# Shaping a minibinder against a UbiC-associated domain

A tryptophan in a loop marks one end of an otherwise strand-rich site on the target, a UbiC transcription regulator-associated domain-containing protein from Streptosporangiales.

Target sequence: MTERKPRVVVRRALPTEPTVRGSASLFMTEAERQGVSAGRRMLYVGPEPAPVDVAEALEVGPGEPVLARRKLLLAGDVPVRIATSYLRLDLFGGTPLGEPGFVTPSLQAGIEALGHRFGRAEEHLVAREPSPQEAETLDLDPGEWVVRILRASYAADGTPVHVLETVCAASRHVFTITQVTGADEF

Starting minibinder, 64 residues: MIIKHIRLVEEKGKDPDGEPVMRVELEIEYEEDGETKVRTYRFDLRPGESFTIEVYNFDEFVLR

Predicted structure:
Amino acid sequence: MTERKPRVVVRRALPTEPTVRGSASLFMTEAERQGVSAGRRMLYVGPEPAPVDVAEALEVGPGEPVLARRKLLLAGDVPVRIATSYLRLDLFGGTPLGEPGFVTPSLQAGIEALGHRFGRAEEHLVAREPSPQEAETLDLDPGEWVVRILRASYAADGTPVHVLETVCAASRHVFTITQVTGADEF
Amino acid sequence: MIIKHIRLVEEKGKDPDGEPVMRVELEIEYEEDGETKVRTYRFDLRPGESFTIEVYNFDEFVLR
Repeated sequence: MTERKPRVVVRRALPTEPTVRGSASLFMTEAERQGVSAGRRMLYVGPEPAPVDVAEALEVGPGEPVLARRKLLLAGDVPVRIATSYLRLDLFGGTPLGEPGFVTPSLQAGIEALGHRFGRAEEHLVAREPSPQEAETLDLDPGEWVVRILRASYAADGTPVHVLETVCAASRHVFTITQVTGADEF
Repeated sequence: MIIKHIRLVEEKGKDPDGEPVMRVELEIEYEEDGETKVRTYRFDLRPGESFTIEVYNFDEFVLR
């Protein structure tokens, strides 16, 4: 069986539109524009302990549970990303964002509808070996690695509202972060 | 080179004339010839502007 590797381009959102790179709804839109059949499968919705870097970004205490929304994203039938949104339970635990099922039209739209205007985001991209669970979930071959993207988003008032962890099968993506000359250099 | 870590910060702000911009800080940490090096870029984007950094093939991080 010949497997065709999908291409998914990680792109930056426009500065005036609050979006989240790698989110499930953005992924579905990007795939449609590229003519790729995109799929998504909800893996988990509920409380769980946050990883240390997630807890630090959300400004919650060590070991405090956060609301996690974890999805598998597919290009065709090929798994390509594990996307986990971490949200503060004190802000979102009793809202529709804590319910099973996909948030319509998007998680980001749901966050903003609850009053949290975008202010700032910080992303970290690291290439690493997969965990055994990541390798199984993404159906990785031996020697394949992942790119982990952690994006923390803060509302205009400085409140941390969302941490998105995206674990990407590195061999199934083309990563493009286009550099342009900054305004300070003109 | 081998890219070890990319940090990207995007923050709403205003230029000296009070017009909206998105402030961007981009930091790339990489290894080259056994040394760890860091490159940092700071710039503003006006509505409709974009930036791109091309990262080719993470499993072959060799840059010259």

Nobody measured binding here; every structure and outcome was computed.

The starting binder paired its first strand with the target's Gly119–Leu125 stretch, and its fourth with the strand around target Ile177. Each step made one or more swaps in the template, the best design up to that point, and was compared with it.

## 1. p.Pro47Asn

Binder Pro47 lay in a loop and had no lasting contact with the target. The swap p.Pro47Asn weakened predicted binding and was discarded.

The variant could not be placed reliably on the target. Proline restricts the backbone, so it may have held the loop leading into the fourth strand in shape.

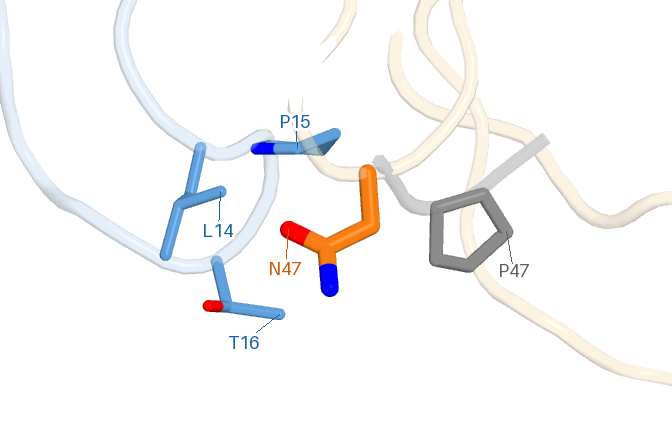
The p.Pro47Asn swap near target Leu14, Pro15 and Thr16, with the old side chain gray, the new one orange and target residues blue. In every panel, a dashed line is a polar contact in that particular model; the discussion ignores those that don't recur across predictions.

## 2. p.Val24Ala + p.Asp59Asn

Binder Val24, in the second strand, made no steady target contact, while Asp59, in the fifth, grazed target Trp145. With both swaps, the binder was expected to bind about as tightly, and the template stood.

Neither new residue engaged the target. Elsewhere, binder Glu10 gained a salt bridge to target Arg21, while binder Arg7 stopped resting on target Glu122 and approached the like-charged Arg120. These shifts may have offset each other.

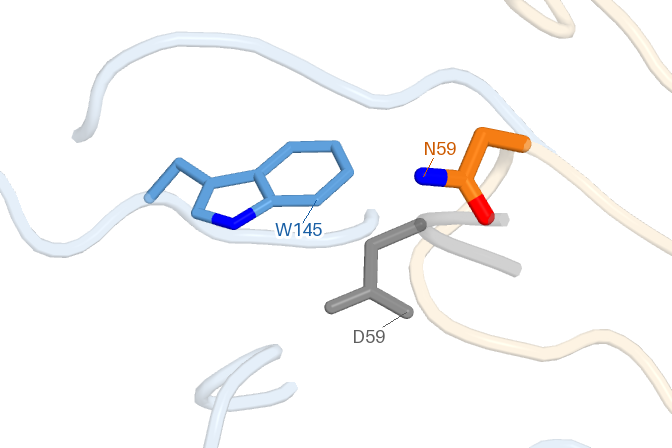
The p.Asp59Asn swap beside target Trp145.

## 3. p.Arg42Lys

Binder Arg42, in the third strand, had no regular target partner. The predicted result for p.Arg42Lys was a neutral change, which was not kept.

Lysine preserved the charge and likewise stayed off the interface, probably explaining why little changed despite some shuffling of contacts elsewhere.

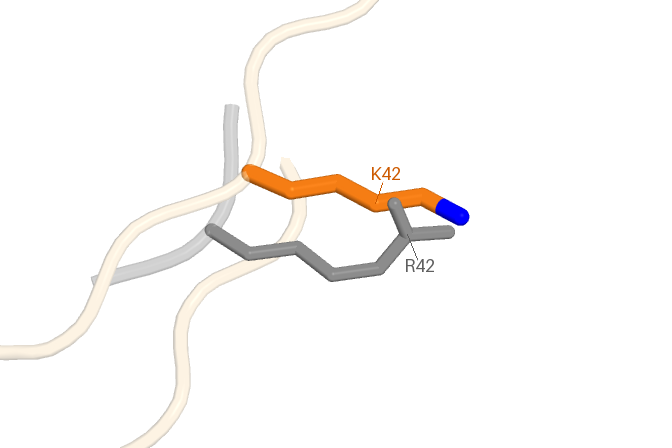
The p.Arg42Lys swap, with no target residue close enough to draw.

## 4. p.Arg46Tyr + p.Ile53Ala + p.Val55Phe

Binder Arg46, in a loop, had no stable target contact. In the fourth strand, Ile53 lay against target Ile177 and paired with its backbone, while Val55 only brushed target Phe175. Our model suggested that the swaps enhanced recognition of the target, and this became the template.

Tyr46 made a backbone hydrogen bond to target Thr181, and Ala53 kept the pairing but lost the side-chain contact. Phe55 paired with target Phe175 and covered both it and Ile177, although binder Phe58 left target Trp145. Longer pairing and an aromatic ring on this hydrophobic patch plausibly helped, but no swap was tested alone.

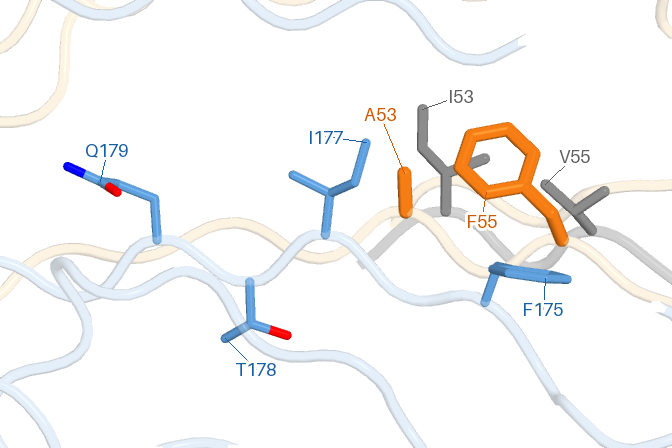
The p.Ile53Ala and p.Val55Phe swaps opposite target Phe175, Ile177, Thr178 and Gln179.

## 5. p.Val9Leu

Binder Val9, in the first strand, rested on target Glu122. The swap p.Val9Leu weakened binding in the prediction and was dropped.

Leucine touched the same residue, so the contacts did not explain the loss. One possibility is that beta-branched valine better supported the strand conformation.

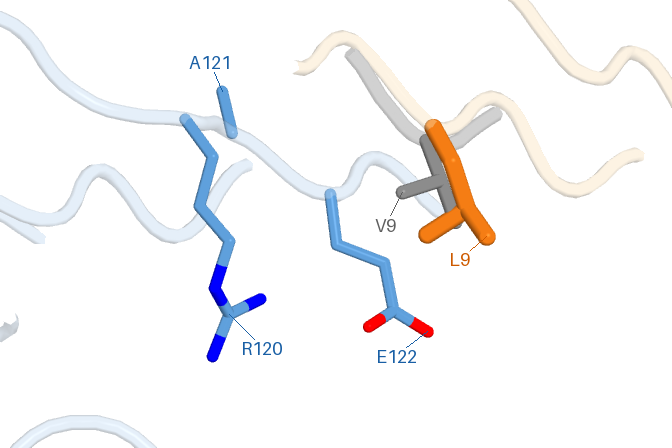
The p.Val9Leu swap facing target Arg120, Ala121 and Glu122.

## 6. p.Arg7Gln + p.Phe58Leu

Binder Arg7 lay across target Glu122 and His124, and Phe58 reached from a loop to target Ala127, Val147 and Phe175. With these swaps, the binder was expected to bind far less tightly, so the template stayed.

No dependable binding arrangement emerged. Losing a positive charge beside a glutamate, or an aromatic ring on a hydrophobic surface, could each have contributed.

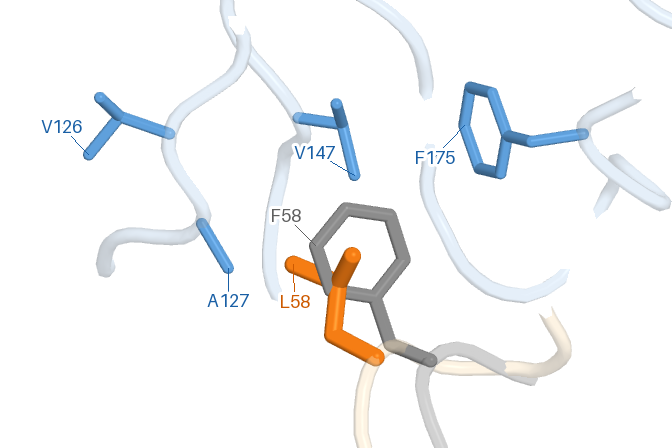
The p.Phe58Leu swap near target Val126, Ala127, Val147 and Phe175.

## 7. p.Leu8Tyr

Binder Leu8, in the first strand, touched target Leu14, Glu123 and Ile177 and paired with the Glu123 backbone. The computed verdict on p.Leu8Tyr was a large improvement, and it entered the template.

Tyrosine kept the pairing and the contacts with Glu123 and Ile177, and added a hydrogen bond to target Gln179. Binder Glu10 also settled against target Phe118 and Ala121, and binder Met22 against Gln179. A ring tipped with a hydroxyl apparently suited this partly hydrophobic, partly polar spot between the two target strands.

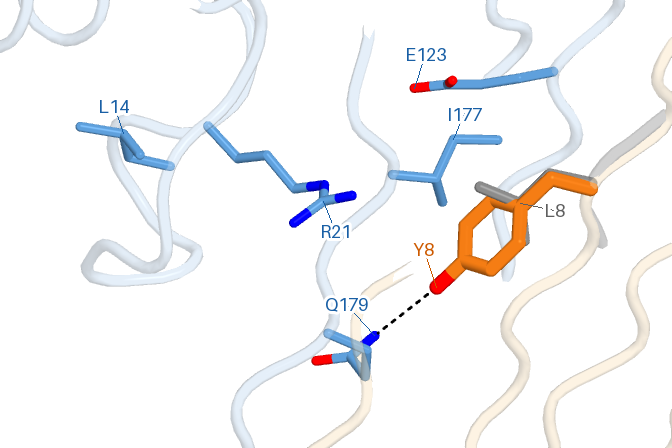
The p.Leu8Tyr swap among target Leu14, Arg21, Glu123, Ile177 and Gln179.

## 8. p.Ile6Leu + p.Glu11Lys

In the binder's first strand, Ile6 paired with and leaned on target Leu125, while Glu11 lay against target Arg120. Our model suggested that the pair hindered recognition of the target, and it was set aside.

Both new residues kept those contacts. Lysine put a positive charge beside Arg120, a plausible penalty, though leucine's lower strand preference might also have mattered.

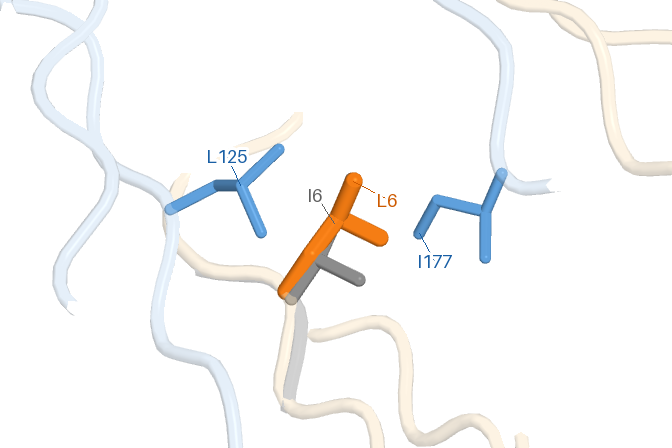
The p.Ile6Leu swap near target Leu125 and Ile177.

## 9. p.Met22Ile

Binder Met22, in the second strand, touched target Phe118, Gln179, Thr181 and Phe186. The swap p.Met22Ile had essentially no effect on predicted binding and was not adopted.

Isoleucine retained all but Phe118. Binder Glu10 and Lys12 also stopped lying against that residue, though Lys12 gained a hydrogen bond to its backbone. Another hydrophobic side chain seemed adequate here.

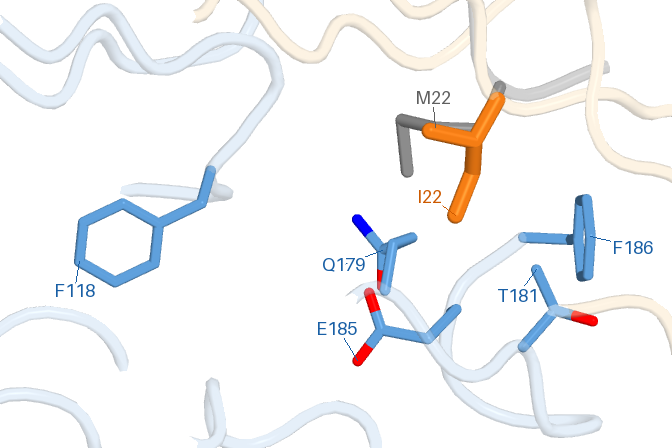
The p.Met22Ile swap among target Phe118, Gln179, Thr181, Glu185 and Phe186.

## 10. p.Glu10Arg + p.Met22Arg + p.Val24Trp

Binder Glu10 formed salt bridges with target Arg21 and Arg151, hydrogen-bonded to Gln179, touched Phe118 and Ala121, and paired with the Ala121 backbone. Binder Met22 held the contacts described above, and Val24 skimmed target Gln179. With all three swaps, the binder was expected to bind much less tightly, and the template was retained.

The model found no convincing placement. Reversing a charge beside target arginines was a likely cause, but burying Arg22 or accommodating bulky Trp24 could also have been costly.

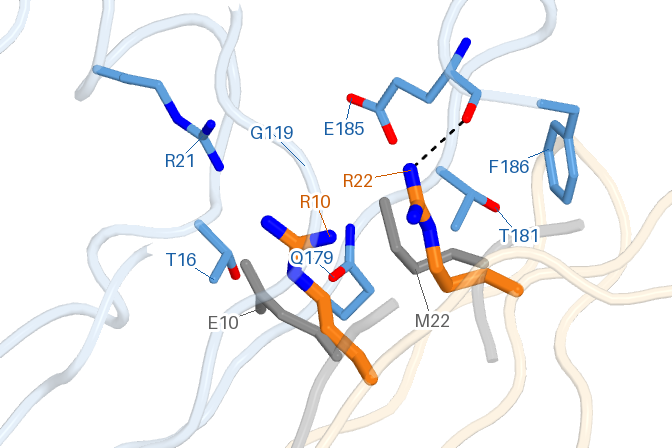
The p.Glu10Arg and p.Met22Arg swaps near target Arg21, Gln179, Thr181 and Phe186.

## 11. p.Ser50Thr

Binder Ser50, in the fourth strand, sat against target Val180. In the model, p.Ser50Thr amounted to a neutral change, so serine stayed.

Threonine kept that contact, while binder Phe51 lost its packing against target Gln179. The extra methyl group apparently offered no net benefit.

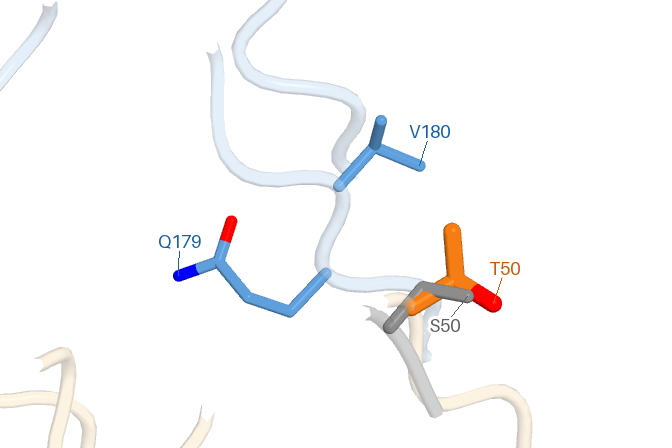
The p.Ser50Thr swap beside target Gln179 and Val180.

## 12. p.Glu10Phe + p.Met22Gln

Binder Glu10 still bridged target Arg21 and Arg151, and Met22 lay among target Phe118, Gln179, Thr181 and Phe186. Our model suggested that these swaps severely hindered recognition, and neither was kept.

Phe10 preserved the pairing with target Ala121 and touched Gln179, but the salt bridges vanished. Gln22 hydrogen-bonded to target Gln179 and touched Thr181, yet left both phenylalanines; binder Lys12 also came off Phe118. As in step 10, the acid and the hydrophobic side chain disappeared together, so either loss could have been responsible.

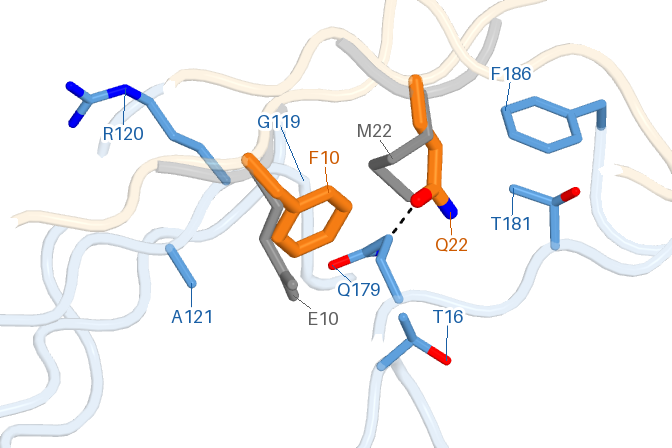
The p.Glu10Phe and p.Met22Gln swaps near target Ala121, Gln179, Thr181 and Phe186.

## 13. p.His5Gln + p.Glu49Thr

Binder His5, in the first strand, hydrogen-bonded to target His124 and lay against it and Val126. Binder Glu49, in the fourth, bonded to target Thr181 through its backbone. The pair of swaps weakened modelled binding, leaving the template unchanged.

Thr49 kept its backbone bonds, whereas Gln5 lost His124 and only grazed target Leu125 and Val126. Binder Glu10 and Lys12 also left target Phe118, and binder Glu54 lost a salt bridge to target Arg11. The missing histidine ring was the likelier cause, though it was not tested separately.

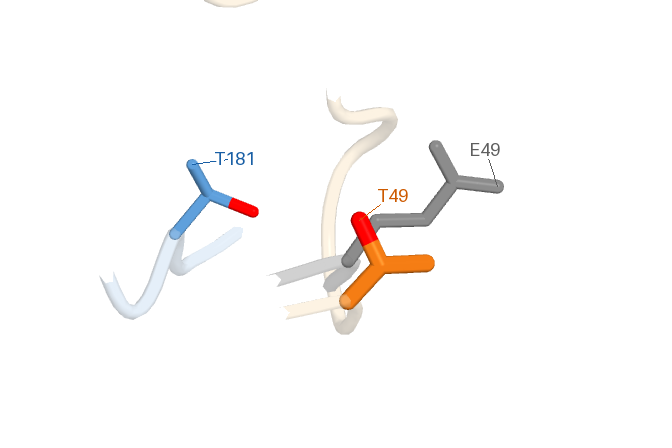
The p.Glu49Thr swap beside target Thr181.

## 14. p.Arg7Met + p.Leu26Met + p.Phe58Gly

Binder Arg7 rested on target His124, and Leu26, in the second strand, lightly touched target Ile177. Binder Phe58 covered target Leu125, Val126, Ala127 and Val147. With these swaps, the binder was expected to bind far less tightly, and the variant was dropped.

Its position on the target became uncertain. Glycine removed the entire ring from a hydrophobic patch, but Arg7 changed too, as in step 6, so their contributions remained entangled.

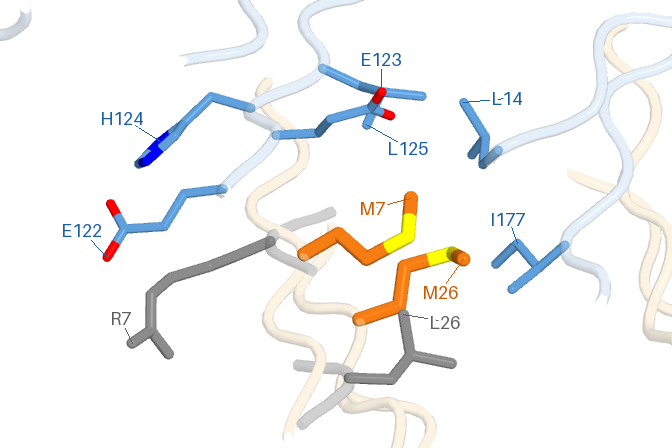
The p.Arg7Met and p.Leu26Met swaps near target Glu122, His124, Leu125 and Ile177.

## 15. p.Ile2Asn + p.Gly13Ala

Binder Ile2 and Gly13, toward opposite ends of the first strand, had no persistent target contacts. The prediction for the pair was an improvement, and it became the template.

Neither new residue engaged the target, so contacts did not account for the gain. Alanine may have stiffened the strand, but that remained a guess.

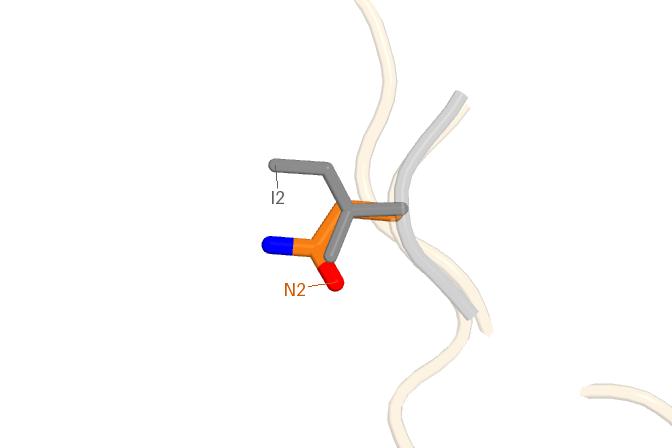
The p.Ile2Asn swap, with no target residue near enough to show.

## 16. p.Leu63Val

Binder Leu63, in the fifth strand, made no consistent target contact. Our model suggested that p.Leu63Val did not appreciably affect recognition, and the template stood.

Valine also stayed off the target. Binder Phe58 lost contact with target Val126 while binder Arg64 moved away from the like-charged target Arg11, changes that perhaps balanced.

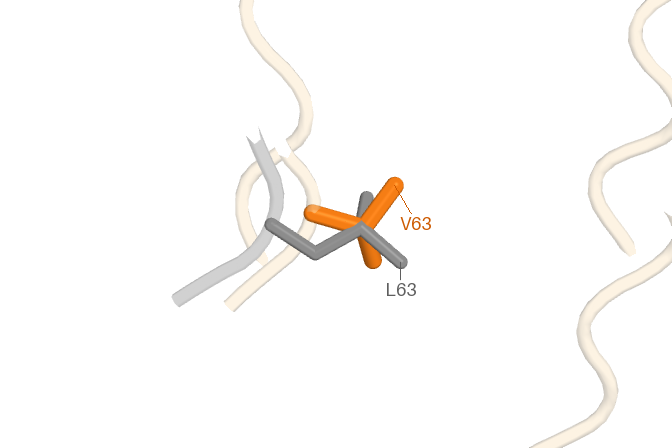
The p.Leu63Val swap, with no target residue within drawing range.

## What this target wants

The best design came from step 15 and carried p.Ile2Asn + p.Leu8Tyr + p.Gly13Ala + p.Arg46Tyr + p.Ile53Ala + p.Val55Phe. It was predicted to bind far better than the starting binder, with a confidently modelled interface.

Final sequence: MNIKHIRYVEEKAKDPDGEPVMRVELEIEYEEDGETKVRTYRFDLYPGESFTAEFYNFDEFVLR

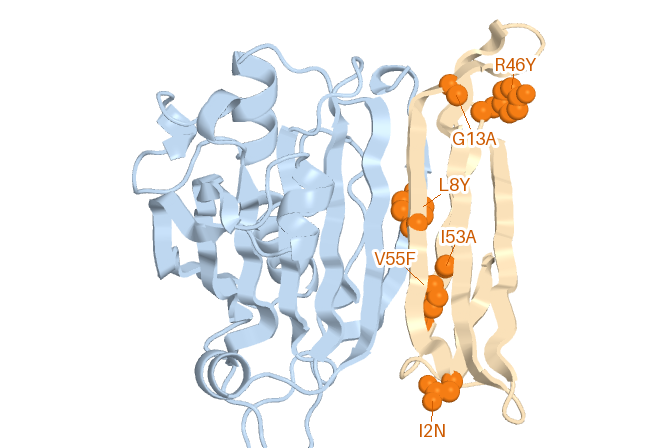
The final complex, with the target pale blue, the binder pale orange and side chains that differ from the start as orange spheres.

The predictions favored backbone pairing along two target stretches: binder residues 6–12 with Gly119–Leu125, and 48–55 with Phe175–Thr181. The clearest single gain was binder Tyr8, whose ring met target Ile177 and whose hydroxyl could reach Gln179.

Evidence from combined swaps also favored an acid at binder position 10 for target Arg21 and Arg151, a hydrophobic residue at 22 near Phe186, and histidine at 5 and arginine at 7 along Glu122–His124. It likewise supported phenylalanine at 55 over target Ile177, with a small residue at 53, and phenylalanine at 58 on the patch around Ala127 and Val147.

The models argued against leucine at binder position 9 and asparagine in place of Pro47. Less directly, they discouraged positive charge at 10 or 11 beside the target's arginines, a polar residue at 22, and removal of the ring at 58.